Target, a DUF4258 domain-containing protein from Fusobacterium (possibly one domain of it): MANIFTTRRIREELDLRNLACVVGTILRNENKEDIDDLQIFNLQETTMINKQEVPERIEQIPLGYKNNQKCSVWAVKSIDPTYGEVWTIMYPSEY

Starting binder, a nanobody: EVQLVESGGGVVQPGGSLRLSCVASRIDVSLGVMAWYRQTPGNQRDWLATIVSGGTTFYADSVKGRFTVSRDNAKNTVYLQMNSLRPEDTALYYCRDVLGNYWGQGTLVTVSS

Predicted complex (target, then binder):
Amino acid sequence: MANIFTTRRIREELDLRNLACVVGTILRNENKEDIDDLQIFNLQETTMINKQEVPERIEQIPLGYKNNQKCSVWAVKSIDPTYGEVWTIMYPSEY
Amino acid sequence: EVQLVESGGGVVQPGGSLRLSCVASRIDVSLGVMAWYRQTPGNQRDWLATIVSGGTTFYADSVKGRFTVSRDNAKNTVYLQMNSLRPEDTALYYCRDVLGNYWGQGTLVTVSS
């Protein structure tokens, strides 16, 4: 079970409902087999596209609200010396 | 300090139902990510269900269709409605404030004949 971290830009800029959907999907995905260490989230008006490259997967997830903040967000799994396995939520430009 | 208090656990026969409650203090359950987990002895905590600030819910495949997560914002409480319970659902059930990384103490559910 991994901890969830966010970059400063994510904490300051990303709509909380969008962040919550990203986090909810990460937690669900940890329950699945063959989860890539990079999870890609494309936030659209009413849906979020979650995808990974290896193995290739793509899924549409309804947001449940009208999103005014269309953007791409990544979650990257890594090992933190203090906290162990962590997912860090970031914009792609912060990778 | 943030506190999460689970309740509603107990002993129930297979096929039965229980509703768990998680009452939060010093956080607003409507503004973040609240999740339910369960744990059996000697194992890691298993994620079961999540409710996010927009109201969207997520479920583990093992409980989808049997468990429902919901919340009552006025009572600052998150619920887990558990139906069609099976012996393998026997566990200690926890709620979690995911972004703050706060956990409750757990409530025990035993499903046995």

The site is a helical stretch of the target from L16 to N31, flanked by its N-terminus and the segment from I61 to Y65. The binder's CDR loops sit against the helical stretch and reach across to I61 and L63. In its framework, W47 meets target R28 and N31, while Y37 and W103 meet target M1. Numbering runs sequentially along each chain, with no antibody scheme. All structures and outcomes here are computer predictions, and none has been measured.

Round 1 is G32L in CDR1, where the glycine only grazes target A20. Predicted binding is essentially unchanged, and the mutation is not kept. The leucine finds no lasting partner, although binder L99 picks up target L19. A hydrophobic side chain that doesn't settle on the target presumably has little to add.

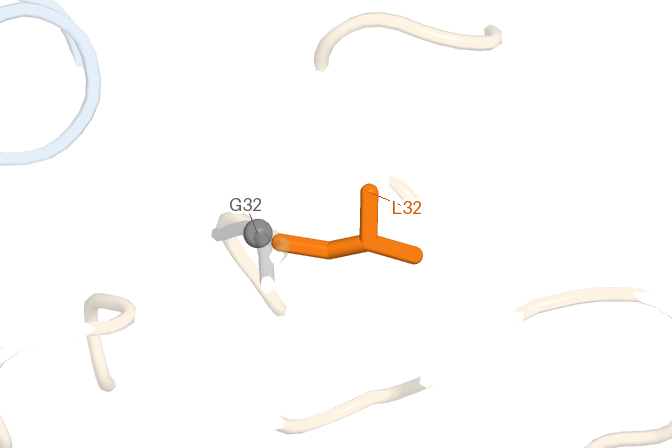
G32L, with no target residue near enough to draw; close-ups show the old side chain in gray, the new one in orange and target residues in blue. In every panel, a dashed line is a polar contact in that particular model; the description keeps to bonds found in a majority of the models.

Round 2 tries T50Q in CDR2. The threonine lightly touches target G24 and L27. The modelled interface deteriorates, so T50 stays. Glutamine does lie against G24 and hydrogen bonds to its backbone, but fitting a longer side chain against the helix may cost more than that bond returns.

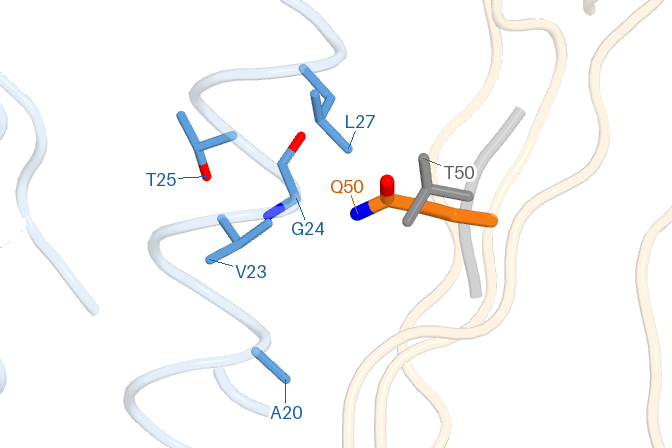
T50Q beside target A20, V23, G24, T25 and L27.

In round 3, T56D replaces a CDR2 threonine that hydrogen bonds to the backbone of target L63. By the model, this variant is far less likely to bind, and it is dropped. No reliable pose emerges, so the reason is a guess: aspartate is normally unable to donate a hydrogen bond, and its negative charge would sit poorly near backbone carbonyls.

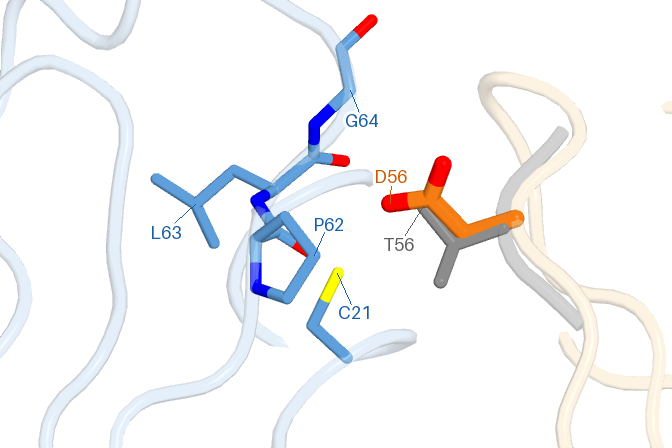
T56D overlaid on the earlier pose, with target C21, P62, L63 and G64.

Round 4 makes L31I, at a CDR1 leucine that brushes target L16. The modelled interface holds about level, and L31 is retained. Isoleucine makes the same faint contact, which suggests that the branching of this peripheral side chain matters little.

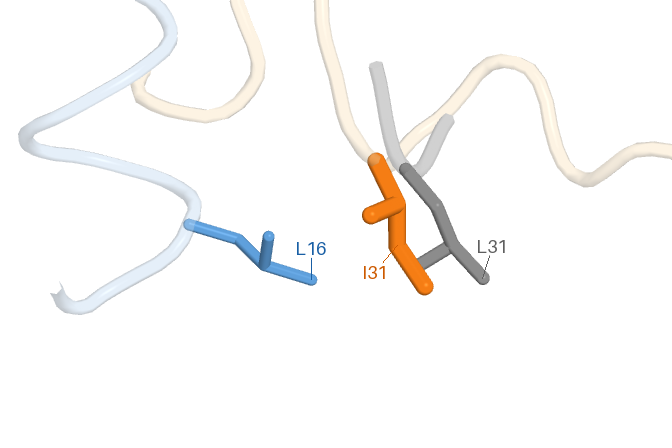
L31I next to target L16.

Round 5 brings G54Q to CDR2, where the glycine has marginal contact with target R17, G64 and Y65. There is no real change in predicted binding, so the starting design remains the running best. Glutamine rests against R17 and Y65, but perhaps restraining a long, flexible side chain offsets the gain.

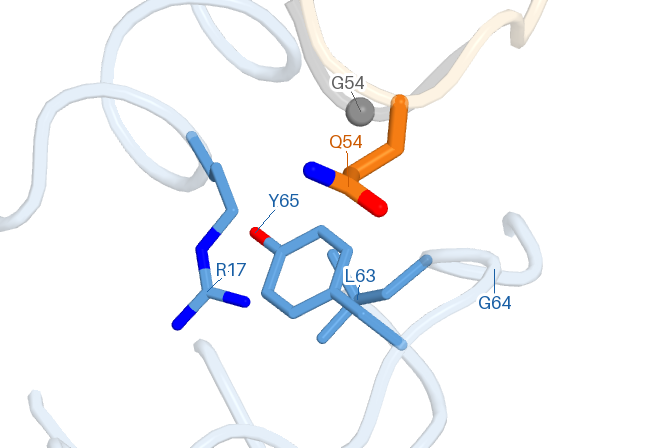
G54Q with target R17, L63, G64 and Y65.

Round 6 tests T50R, replacing the threonine that skims target G24 and L27. Predicted binding is much weaker, and the mutation is discarded. The model cannot place this variant with confidence. Arginine is longer still than glutamine and probably finds no room against the helix, and its charge may also be unwelcome near target R28.

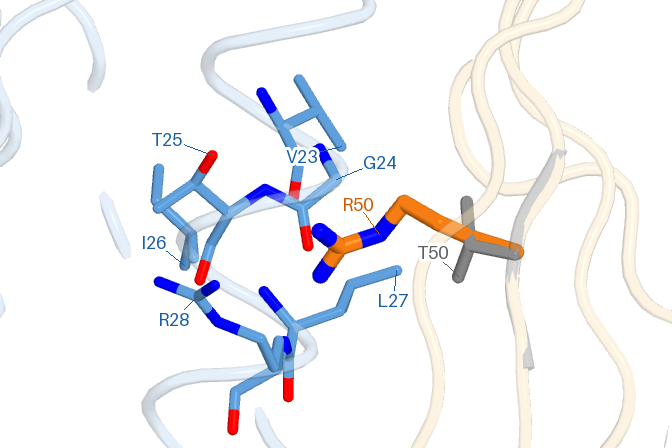
T50R overlaid on the earlier pose, with target residues V23 through R28.

Round 7 is G54S, at the glycine loosely adjoining target R17, G64 and Y65. The modelled interface improves, and this becomes the running best. Serine lies against Y65 and hydrogen bonds to the backbone of target L63. A short polar side chain seems to make useful contact here with less flexibility to surrender than glutamine.

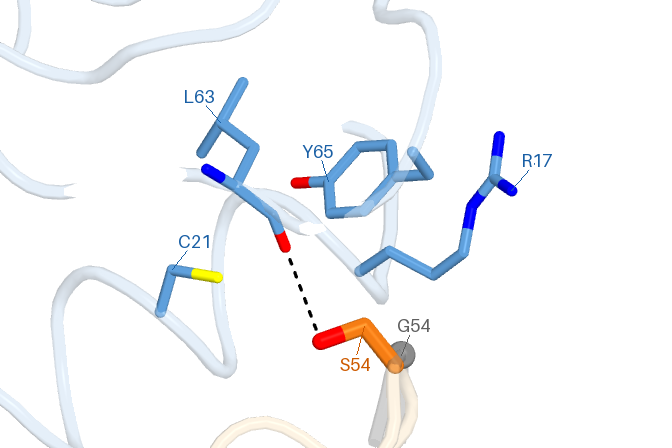
G54S with target R17, C21, L63 and Y65.

Round 8 moves to CDR3 with V98F, where the valine sits against target L27. The model rates binding as far less likely, so V98 stays. There is no trustworthy pose to inspect, but a plausible reading is that valine already fills the space and an aromatic ring overcrowds it.

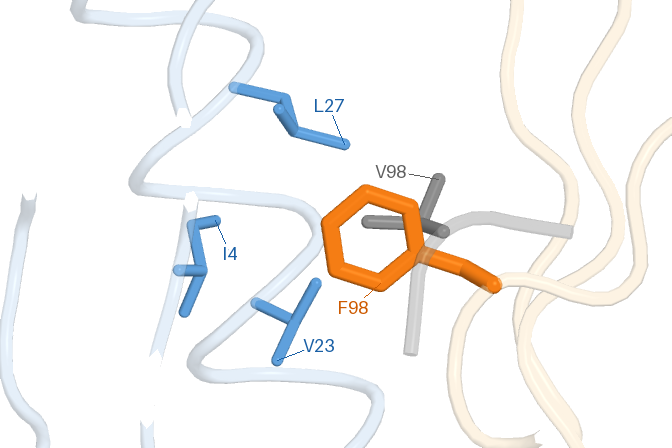
V98F with target I4, V23 and L27.

In round 9 the mutation is F58L, in CDR2. The phenylalanine spans target G24, R28 and I61. Predicted binding weakens sharply, and the running best stands. Leucine keeps only the contact with G24. Glycine leaves an open patch on a helix, and a flat ring can probably cover it and reach the residues beyond in a way leucine cannot.

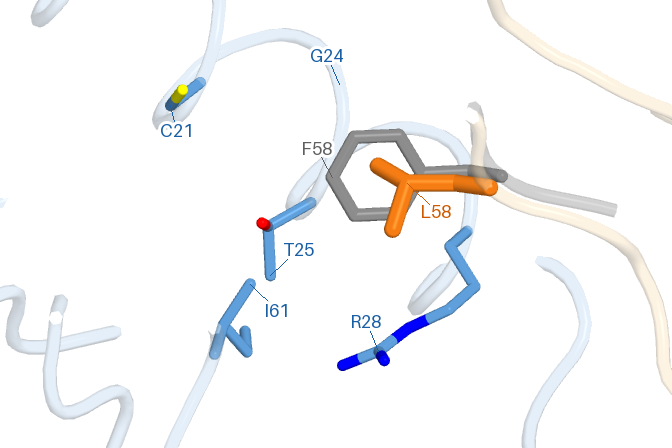
F58L with target C21, G24, T25, R28 and I61.

Round 10 tries T56K, at the threonine bonded to the backbone of target L63. Predicted binding is stronger, and K56 joins S54 in the running best. Lysine lies along target I61 and hydrogen bonds to the backbone of P62, while binder S54 loses its own bond to L63. The likely advantage is a hydrocarbon stem that covers a hydrophobic residue, tipped with a donor suited to a carbonyl. Aspartate offered neither.

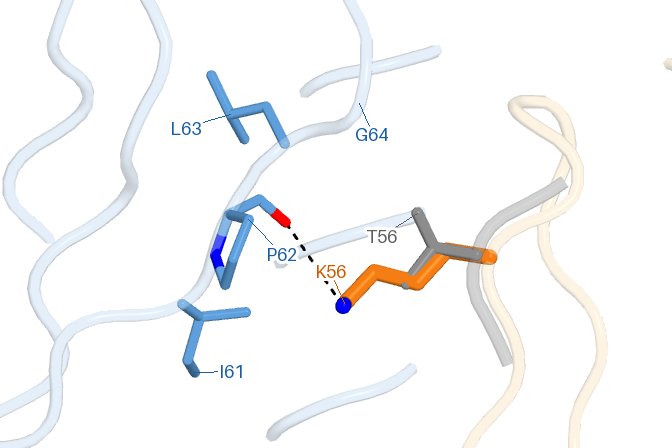
T56K beside target I61, P62, L63 and G64.

Round 11 makes S53K in CDR2, where the serine has only glancing contact with target L16, R17 and A20. The modelled interface deteriorates badly, and the mutation is set aside. With no dependable pose, I can only infer that a positive charge is poorly suited to a largely hydrophobic patch beside R17.

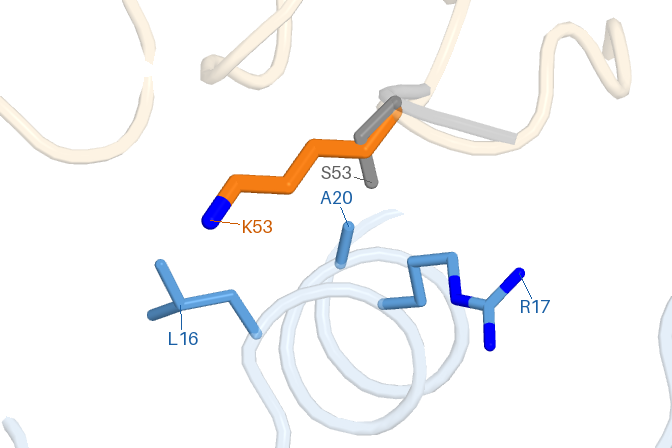
S53K overlaid on the earlier pose, with target L16, R17 and A20.

Round 12 puts S53I at that same serine, just within reach of target L16, R17 and A20. This variant is more likely to bind, by the model, and takes over as the running best with S54 and K56 still in place. Isoleucine turns those faint touches into proper packing. It probably buries the nonpolar surface of L16, A20 and the stem of R17 without bringing the charge that lysine did.

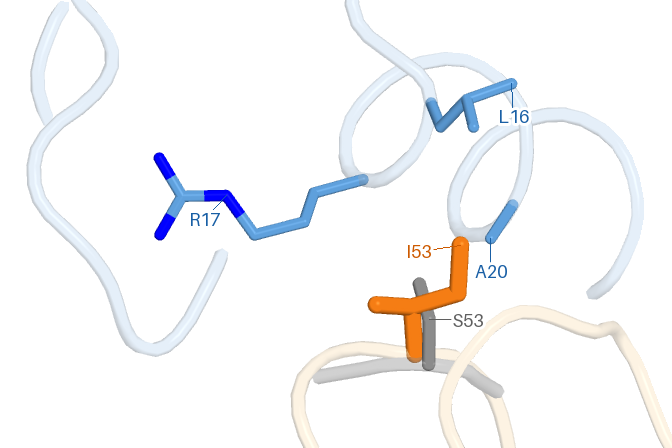
S53I with target L16, R17 and A20.

Round 13 is L99A in CDR3. In the running best, this leucine only just meets target L19 and V23. Binding is predicted to be far weaker, so L99 is kept. The variant has no well-defined pose, and such light contacts don't explain so large a loss. The leucine may support the shape of CDR3 or shield the edge of the interface.

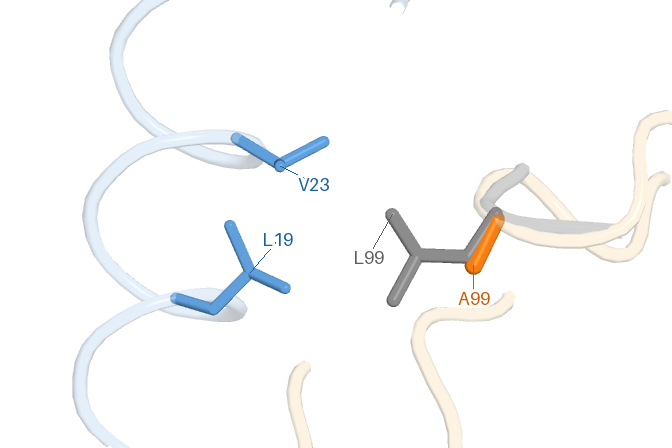
L99A overlaid on the earlier pose, with target L19 and V23.

Round 14 applies V98F to the design now carrying I53, S54 and K56, with the valine still against target L27. The modelled interface suffers heavily, and the mutation is rejected. Once more the pose is uncertain. The same result on both backgrounds fits a local shortage of space that the CDR2 mutations do not relieve.

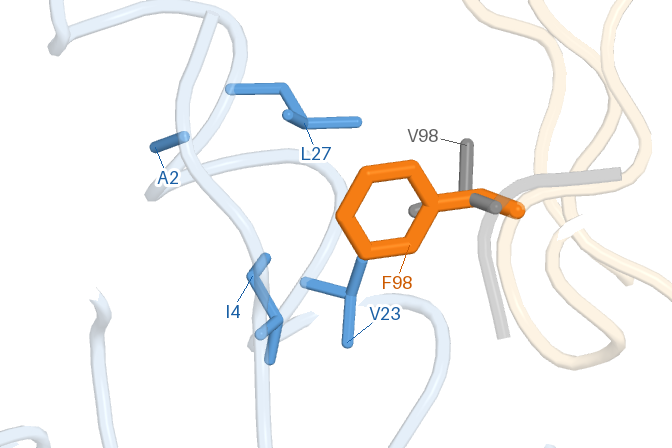
V98F with target A2, I4, V23 and L27.

Round 15 tests F58I, with the phenylalanine now lying across target G24, T25 and R28. The model makes this variant much less likely to bind and offers no firm pose, so F58 remains. Together with the leucine result, this suggests that hydrophobicity is not enough and that the ring's size and flatness matter.

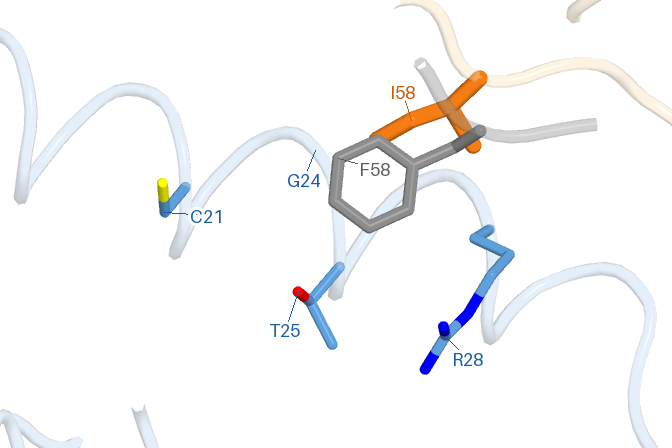
F58I with target C21, G24, T25 and R28.

Round 16 is T50M, at the threonine in light contact with target G24 and L27. Predicted binding falls steeply, and the running best is unchanged. No convincing pose is found. Polar, charged and hydrophobic replacements have all lost ground here, so their shared extra length is the likeliest cause.

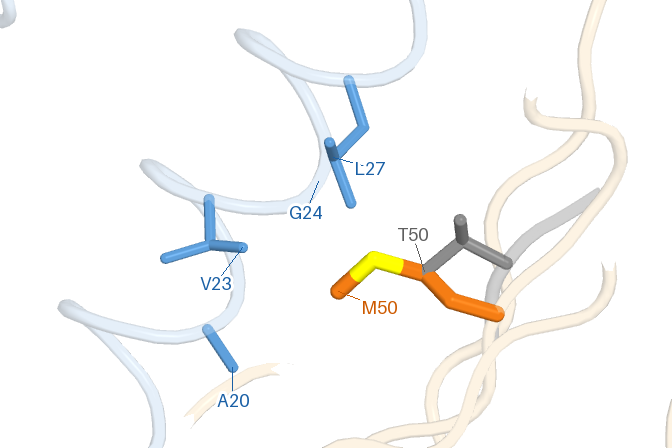
T50M with target A20, V23, G24 and L27.

The overall best is the design from round 12, carrying S53I, G54S and T56K, all in CDR2. Its modelled interface is confident, and its predicted binding is far stronger than that of the starting nanobody.

Final sequence: EVQLVESGGGVVQPGGSLRLSCVASRIDVSLGVMAWYRQTPGNQRDWLATIVISGKTFYADSVKGRFTVSRDNAKNTVYLQMNSLRPEDTALYYCRDVLGNYWGQGTLVTVSS

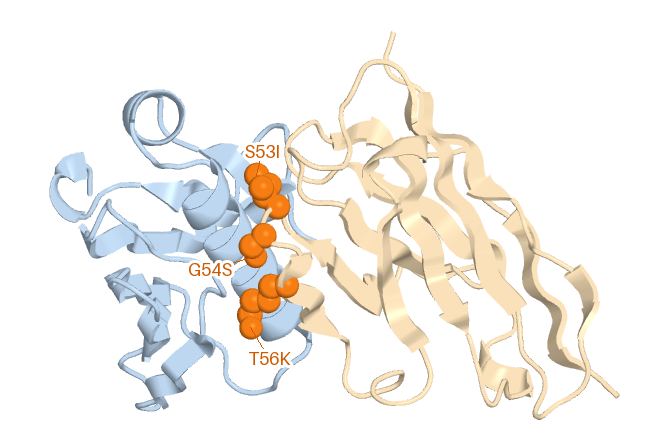
The whole final complex, with the target in pale blue, the binder in pale orange and the side chains that differ from the start as orange spheres.

For this target, the predictions favor a close, mostly hydrophobic fit along the helical stretch. That means an aromatic ring at binder position 58 over target G24, T25 and R28, a compact valine at 98 against L27, and a branched nonpolar residue at 53 on L16, R17 and A20. Toward the target's I61 to Y65 segment, they favor a small serine at 54 beside Y65 and a lysine at 56 that covers I61 and bonds to the P62 backbone. Binder V33 and V52 on target A20, W47 on L27, R28 and N31, and Y37 and W103 on M1 complete the modelled interface, though none of these was varied.

The predictions also favor keeping a short side chain at 50 and the leucine at 99, light as their contacts look, while the mutations tried at 31 and 32 make little difference. What they suggest avoiding is extra length at 50, a bulky ring at 98, an aliphatic substitute at 58, truncation at 99, a positive charge at 53 and a negative one at 56.